Mutating a nanobody against ribosomal protein S16

The target is 30S ribosomal protein S16 from the Microgenomates group.

Target sequence: MLTIRLTPIGKKHQRHYRIVVMPARSKLTGIPIATLGTPDKYDAKALADWITKGAQPSLKIREICKIS

Starting nanobody, numbered sequentially along the chain: QVKLEESGGGSVQTGGSLRLTCAASGRTDDTYSMGWFRQAPGKEREFVSGISRDGRSIGYADSVKGRFTISRDNAKNTVDLQMNSLKPEDTAIYYCAATTLYRDGGKTVLDHYWGQGTQVTVSS

Folding the sequences together gives this model.
């Protein structure tokens, strides 16, 4: 099963967050299957495609993207 | 705003078939995809199947692959789920869901809508 979640990138003092698609139970530092952008600027069409195919958005992603 | 109405639920015996229909109404022009989720008592709602408006993105949960078929009729704004070889484990409330995409202020915005659900019961 695939999930959509936030993952940190960058150095400890310059962390940024990306919206990524990853296998369930993957560690946050694993290599993502896809990268959809940042919370402020993400590819909504690609996000909709992954959701259509069964990727499960995390609670945080649902809040950021206003998915109920 | 999109309104979703499910129909076709009911009771069948193991091995039986049912066909669910979801009709979308309201502002359906922005609907990117539609699909089905289900929730059994005491369990979380889970993905069953989804299909994009153009039919190019289709998904099935592993537990239903080969048994369920999703199809879309864009002229009627409906999505059907043909459920074959039903098992007691398929017993749940089945919810239609829609994902909409629309342009707002130069941005593409994603919204998600739910129907009220239809009961499917599969007896031994």
């Amino acid at each position: 099963m695939l999930t959509i979640r936030l993952t940190p990138i960058g150095k400890k003092h310059q962390r940024h967050y990306r919206i990524v698609v990853m296998p369930a139970r993957s560690k946050l530092t694993g290599i993502p299957i896809a990268t959809l952008g940042t919370p402020d600027k993400y590819d909504a069409k690609a996000l909709a495609d992954w959701i259509t195919k069964g990727a499960q958005p995390s609670l945080k992603i649902r809040e950021i993207c206003k998915i109920s | 705003q999109v309104k979703l109405e499910e129909s076709g639920g009911g009771s069948v015996q193991t091995g039986g078939s049912l066909r669910l229909t979801c009709a979308a109404s309201g502002r359906t022009d922005d609907t990117y995809s539609m699909g089905w989720f289900r929730q059994a008592p005491g369990k979380e709602r889970e993905f069953v199947s989804g299909i994009s408006r153009d039919g190019r993105s289709i998904g099935y949960a592993d537990s239903v692959k080969g048994r369920f078929t999703i199809s879309r009729d864009n002229a009627k704004n409906t999505v059907d789920l043909q459920m074959n070889s039903l098992k007691p484990e398929d017993t749940a409330i089945y919810y239609c869901a829609a994902t909409t995409l629309y342009r707002d202020g130069g941005k593409t915005v994603l919204d998600h809508y739910w129907g009220q659900g239809t009961q499917v019961t599969v007896s031994s």

Every structure and effect described here is a prediction, and none rests on a binding measurement.

The first candidate pairs Y32R in CDR1 with G50Y in CDR2, and is expected to be a much weaker binder than the starting design. In that parent, Y32 lies against target residues K45, A48 and D49 and hydrogen-bonds to D49, while G50 only grazes target T52. The candidate cannot be placed reliably on the target, so its contacts are unknown. Arginine may be repelled by K45, or tyrosine may not fit where glycine was.

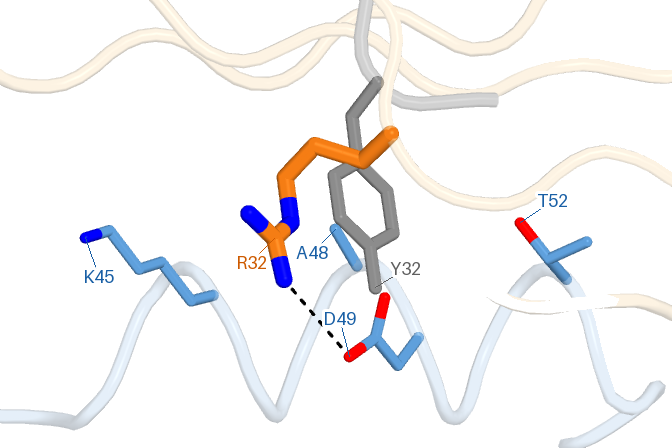
Y32R near target K45, A48, D49 and T52, with the old side chain in gray, the new one in orange and the target's residues in blue. Here and below, any dashes link polar atoms that lie close in one sampled model; the text counts only contacts that most of the models share.

S33Y with G50S is predicted to weaken binding sharply. The parent's S33, in CDR1, sits against target T52 and hydrogen-bonds to it. No dependable complex emerges for the candidate. Tyrosine keeps a hydroxyl but holds it at the far end of a bulky ring, so crowding is plausible, though G50S could also contribute.

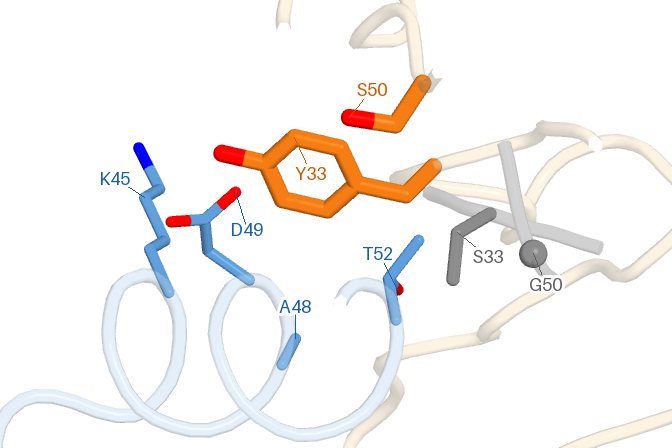
S33Y and G50S with target K45, A48, D49 and T52.

Next come S33T and L110I, which together are expected to hurt. T33 keeps serine's contact and hydrogen bond with target T52. In CDR3, L110 rests against target L47, A48 and I67, whereas isoleucine misses A48. Binder T99 also loses target A48, and binder L101 loses target A44. Both new side chains branch next to the backbone, which may keep the loops from settling closely against the target helix.

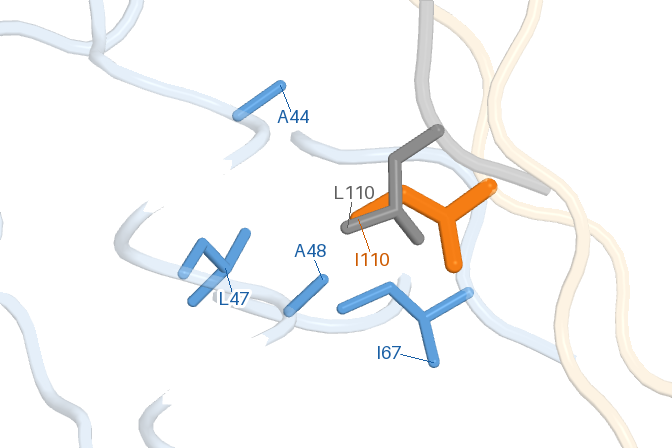
L110I with target A44, L47, A48 and I67.

A candidate carrying S33G and S52R is expected to be a weaker binder. Glycine gives up the hydrogen bond to target T52 and most of the contact. In CDR2, S52 only brushes that threonine, while the new arginine forms a salt bridge with target D49. However, binder S57 loses its own hydrogen bond to D49. A new salt bridge need not be a net gain when existing polar contacts disappear alongside it.

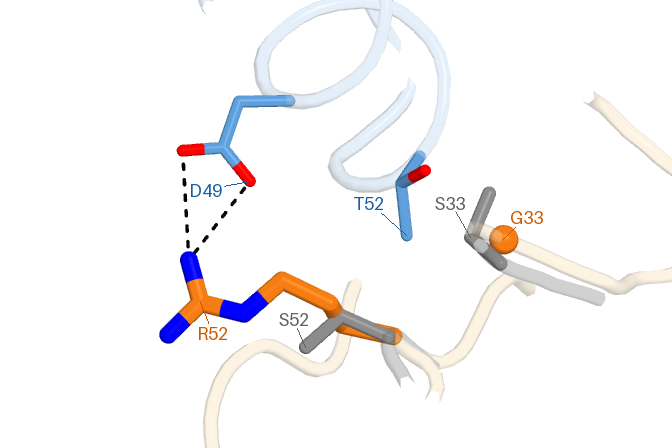
S33G and S52R with target D49 and T52.

Combining S33A with T99I is predicted to strengthen binding. Alanine stays against target T52, although it cannot make serine's hydrogen bond. In CDR3, T99 touches target A48, and isoleucine keeps that contact while extending to I51. Covering more of this nonpolar patch is the likely benefit, though neither mutation is tested alone. This candidate becomes the parent.

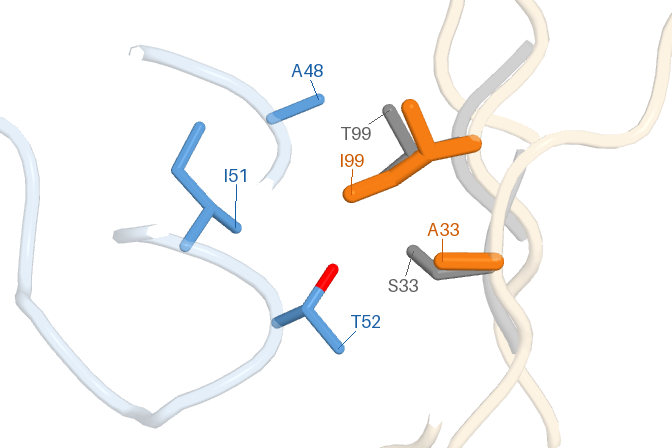
T99I and S33A with target A48, I51 and T52.

With Y32G and G59A, the nanobody is expected to be a far weaker binder. In the current parent, Y32 hydrogen-bonds to both K45 and D49 of the target and also covers A48. G59, in CDR2, makes only glancing contact with target T52 and K53. The candidate's position on the target is uncertain, but removing the whole tyrosine side chain seems a bigger disturbance than adding a methyl group at 59.

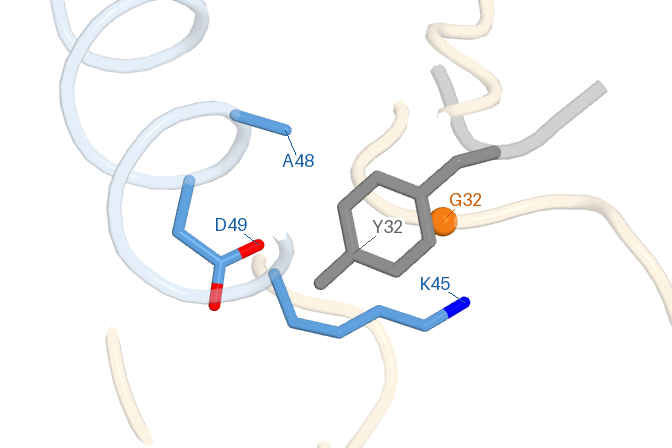
Y32G with target K45, A48 and D49.

S57A and I99D are expected to hurt badly. The parent's S57, in CDR2, hydrogen-bonds to target D49 and leans against K53, while I99 covers target A48 and I51. There is no trustworthy complex to inspect, but chemistry suggests a problem at each site. Alanine lacks the hydroxyl for that bond, and aspartate would bring a charge onto a nonpolar surface.

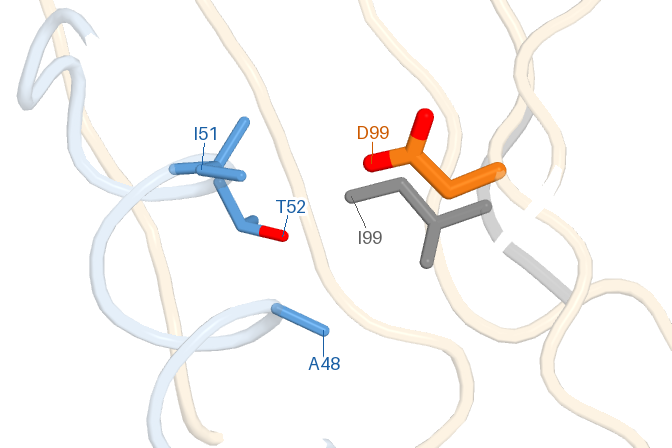
I99D with target A48, I51 and T52.

The CDR3 pair L101E and L110F is predicted to weaken binding greatly. In the parent, L101 lies across target A44, K45 and A48, and L110 meets target L47, A48 and I67. The candidate finds no convincing placement. Glutamate might pair with K45 but would be a poor cover for the alanines, and phenylalanine may be too large for leucine's space.

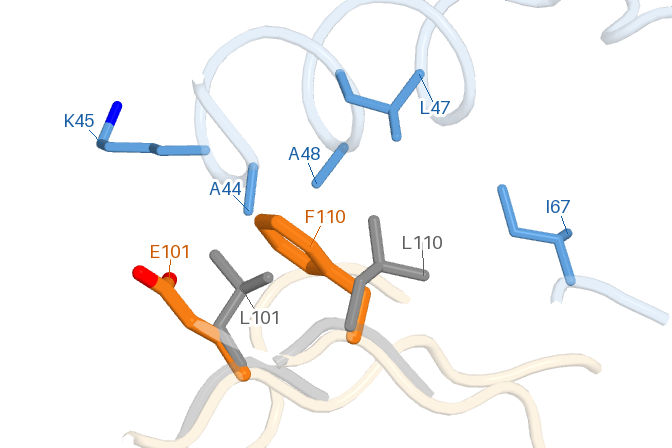
L110F and L101E laid onto the parent's pose, with target A44, K45, L47, A48 and I67.

Y32K together with I99V gives what is expected to be a much weaker binder. Again the complex is too uncertain to read. Lysine removes the ring that covers target K45, A48 and D49, and brings a positive charge near K45. Valine is shorter than isoleucine and may fall short of target I51.

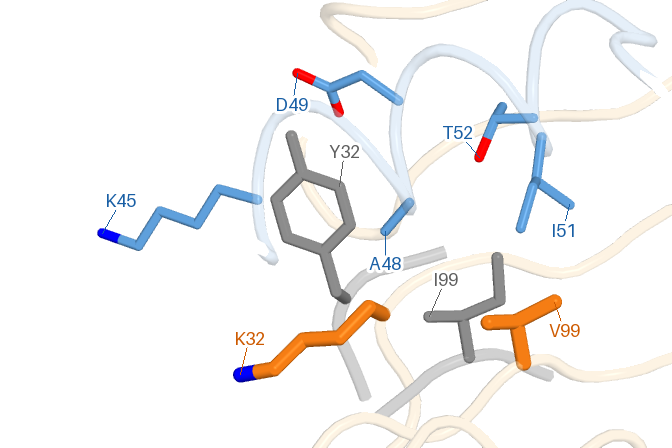
Y32K and I99V with target K45, A48, D49, I51 and T52.

Changing Y32E and S57T is predicted to weaken binding. E32 touches target K45 and forms a salt bridge with it, but loses tyrosine's contact with A48 and sits close to the like-charged D49. T57 touches target D49, T52 and K53 without serine's hydrogen bond to D49, and binder L101 slips off target A48. With opposite charges side by side on the target, a neutral tyrosine that can bond to either probably suits position 32 better than a charge of either sign.

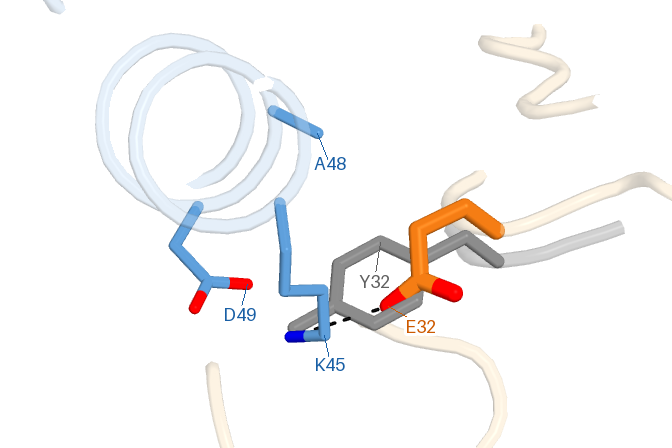
Y32E with target K45, A48 and D49.

A33S and D54S are expected to help. Serine returns to position 33, keeping alanine's contact with target T52 and restoring the hydrogen bond. Position 54, in CDR2, has no lasting contact with the target as either aspartate or serine, so the contacts cannot explain any part it plays. The recovered bond is the visible gain, and it suggests that the earlier improvement owed more to T99I than to S33A. This candidate is the new parent.

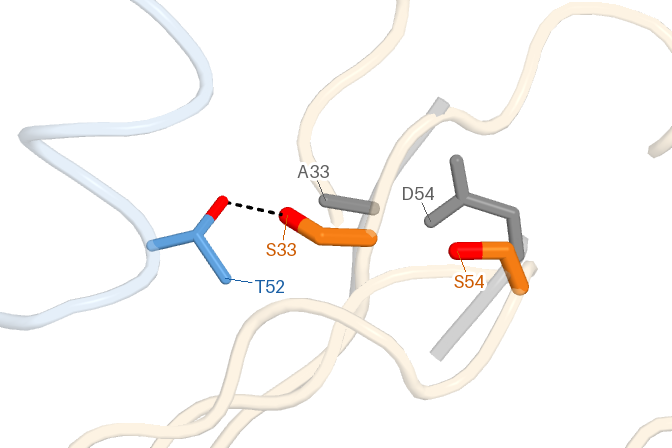
A33S and D54S with target T52.

The candidate with V109I and H112T, both in CDR3, is expected to be a stronger binder. Neither valine nor isoleucine at 109 touches the target consistently. The parent's H112 lies against target I67 and uses its own backbone to hydrogen-bond to S68, the target's C-terminal residue. Threonine instead bonds to S68, including that residue's backbone. Framework residue W114 also gains a hydrogen bond to S68, while binder L110 loses touch with target I67. A small hydroxyl side chain may hold the target's tail better than histidine does, although V109I could help indirectly. Both mutations carry forward into the parent.

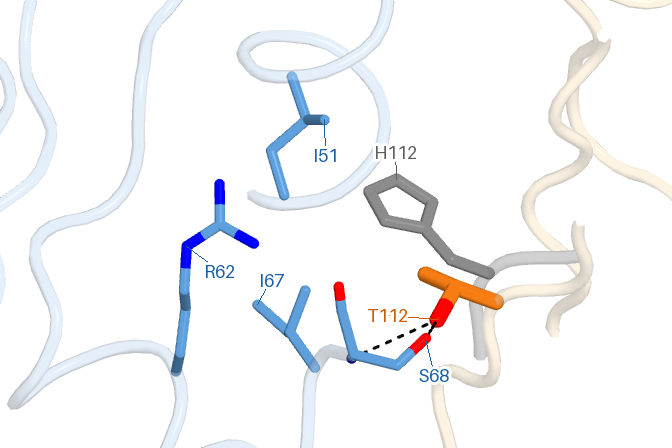
H112T with target I51, R62, I67 and S68.

R103K with G106D is predicted to leave binding essentially unchanged. Neither CDR3 position engages the target steadily before or after, which probably explains why even a new charge is tolerated. The parent stays as it is.

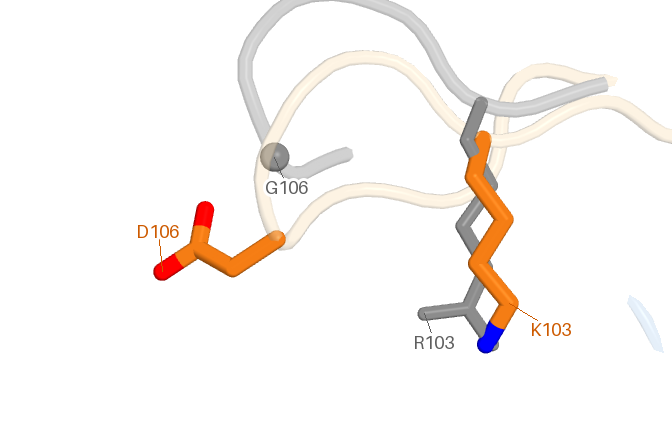
R103K and G106D, with no target residue close enough to be drawn.

Reverting two positions with S54D and I99T is expected to hurt a great deal. Position 54 still stays clear of the target, but T99 no longer holds target A48 or I51. Binder T112 and W114 lose the parent's hydrogen bonds to target S68, leaving a bond from the backbone of T112, while binder L110 regains target I67. This suggests that I99 helps seat the rest of CDR3, though a role for S54D cannot be excluded.

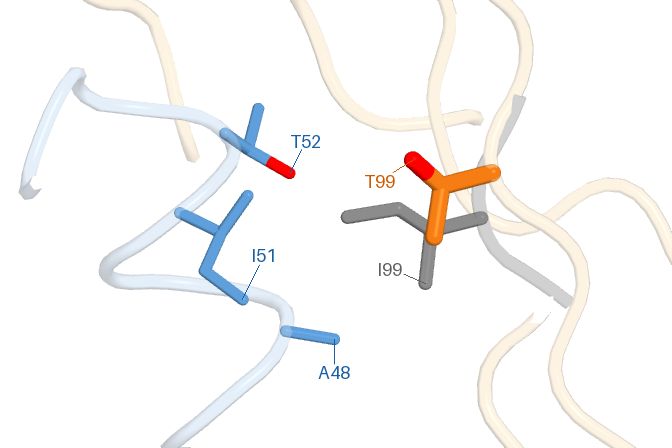
I99T with target A48, I51 and T52.

G59R and L110K are predicted to weaken binding severely. In the parent, G59 skims target T52 and K53, and L110 rests on target L47 and A48. The candidate has no reliable binding geometry. Lysine would put a charge on a hydrophobic patch, and arginine would add bulk and positive charge near K53, so either could be responsible.

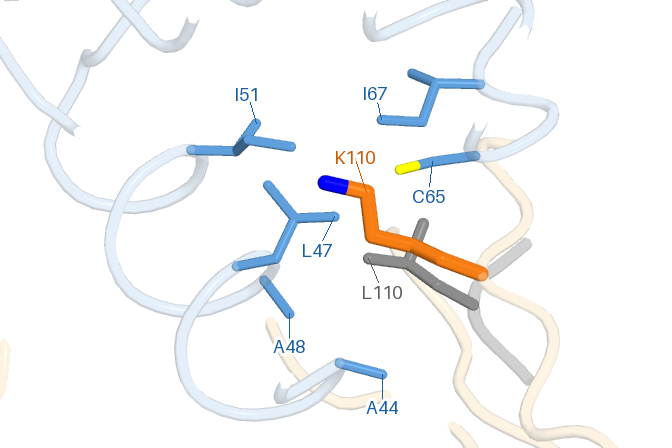
L110K laid onto the parent's pose, with target A44, L47, A48, I51, C65 and I67.

Introducing valines through I99V and L110V yields what is expected to be a weaker binder. V99 keeps target A48 but no longer reaches I51. V110 keeps target L47 and A48 and adds A44 and I67, yet the wider contact does not rescue the candidate. The loss of I51 fits the other results at position 99, although valine may also fill leucine's space less snugly.

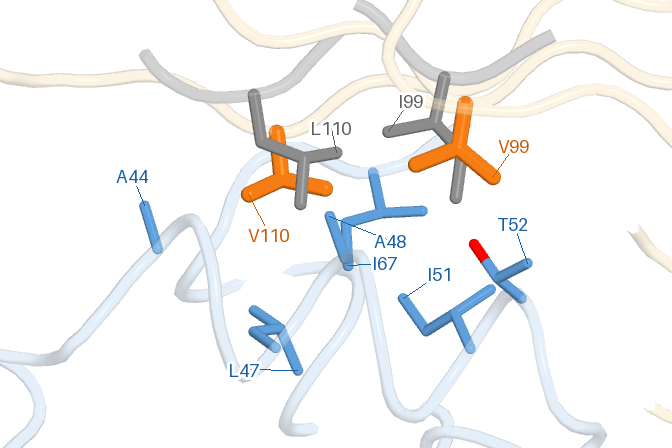
L110V and I99V with target A44, L47, A48, I51, T52 and I67.

The best design overall is the parent that emerged from V109I and H112T. It differs from the start by D54S, T99I, V109I and H112T, with serine back at 33. It is expected to be a much stronger binder than the starting nanobody, and its interface is predicted with confidence.

Final sequence: QVKLEESGGGSVQTGGSLRLTCAASGRTDDTYSMGWFRQAPGKEREFVSGISRSGRSIGYADSVKGRFTISRDNAKNTVDLQMNSLKPEDTAIYYCAAITLYRDGGKTILDTYWGQGTQVTVSS

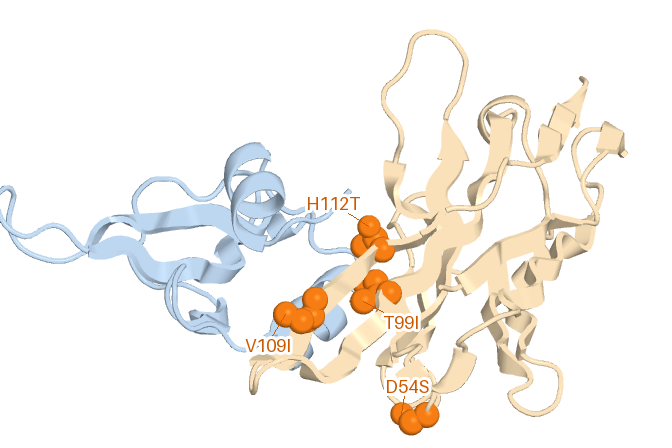
The whole final complex, with the target in pale blue, the binder in pale orange and the side chains that differ from the start as orange spheres.

The predictions favor a binder that covers the target's helical patch of A44, L47, A48 and I51 with well-fitted aliphatic side chains. That means isoleucine at binder position 99, long enough to reach I51, and leucines at 101 and 110. Binder T108 adds contact with target A44, and framework F47 lies against target T52, K53 and G54, though neither is varied here. Around this core, the predictions favor neutral hydrogen-bonding residues: binder Y32 across target K45 and D49, S33 at target T52, S57 at target D49, and T112 with W114 at target S68.

Because the mutations come in pairs, the cautions for individual positions are inferences. The predictions argue against charges at binder positions 32, 99, 101 and 110, shorter side chains at 99, anything larger than serine at 33, and replacing leucine at 110, even with a close relative. They give no reason to enlarge the glycines at 50 and 59, or to trade established hydrogen bonds and nonpolar contacts for a new salt bridge.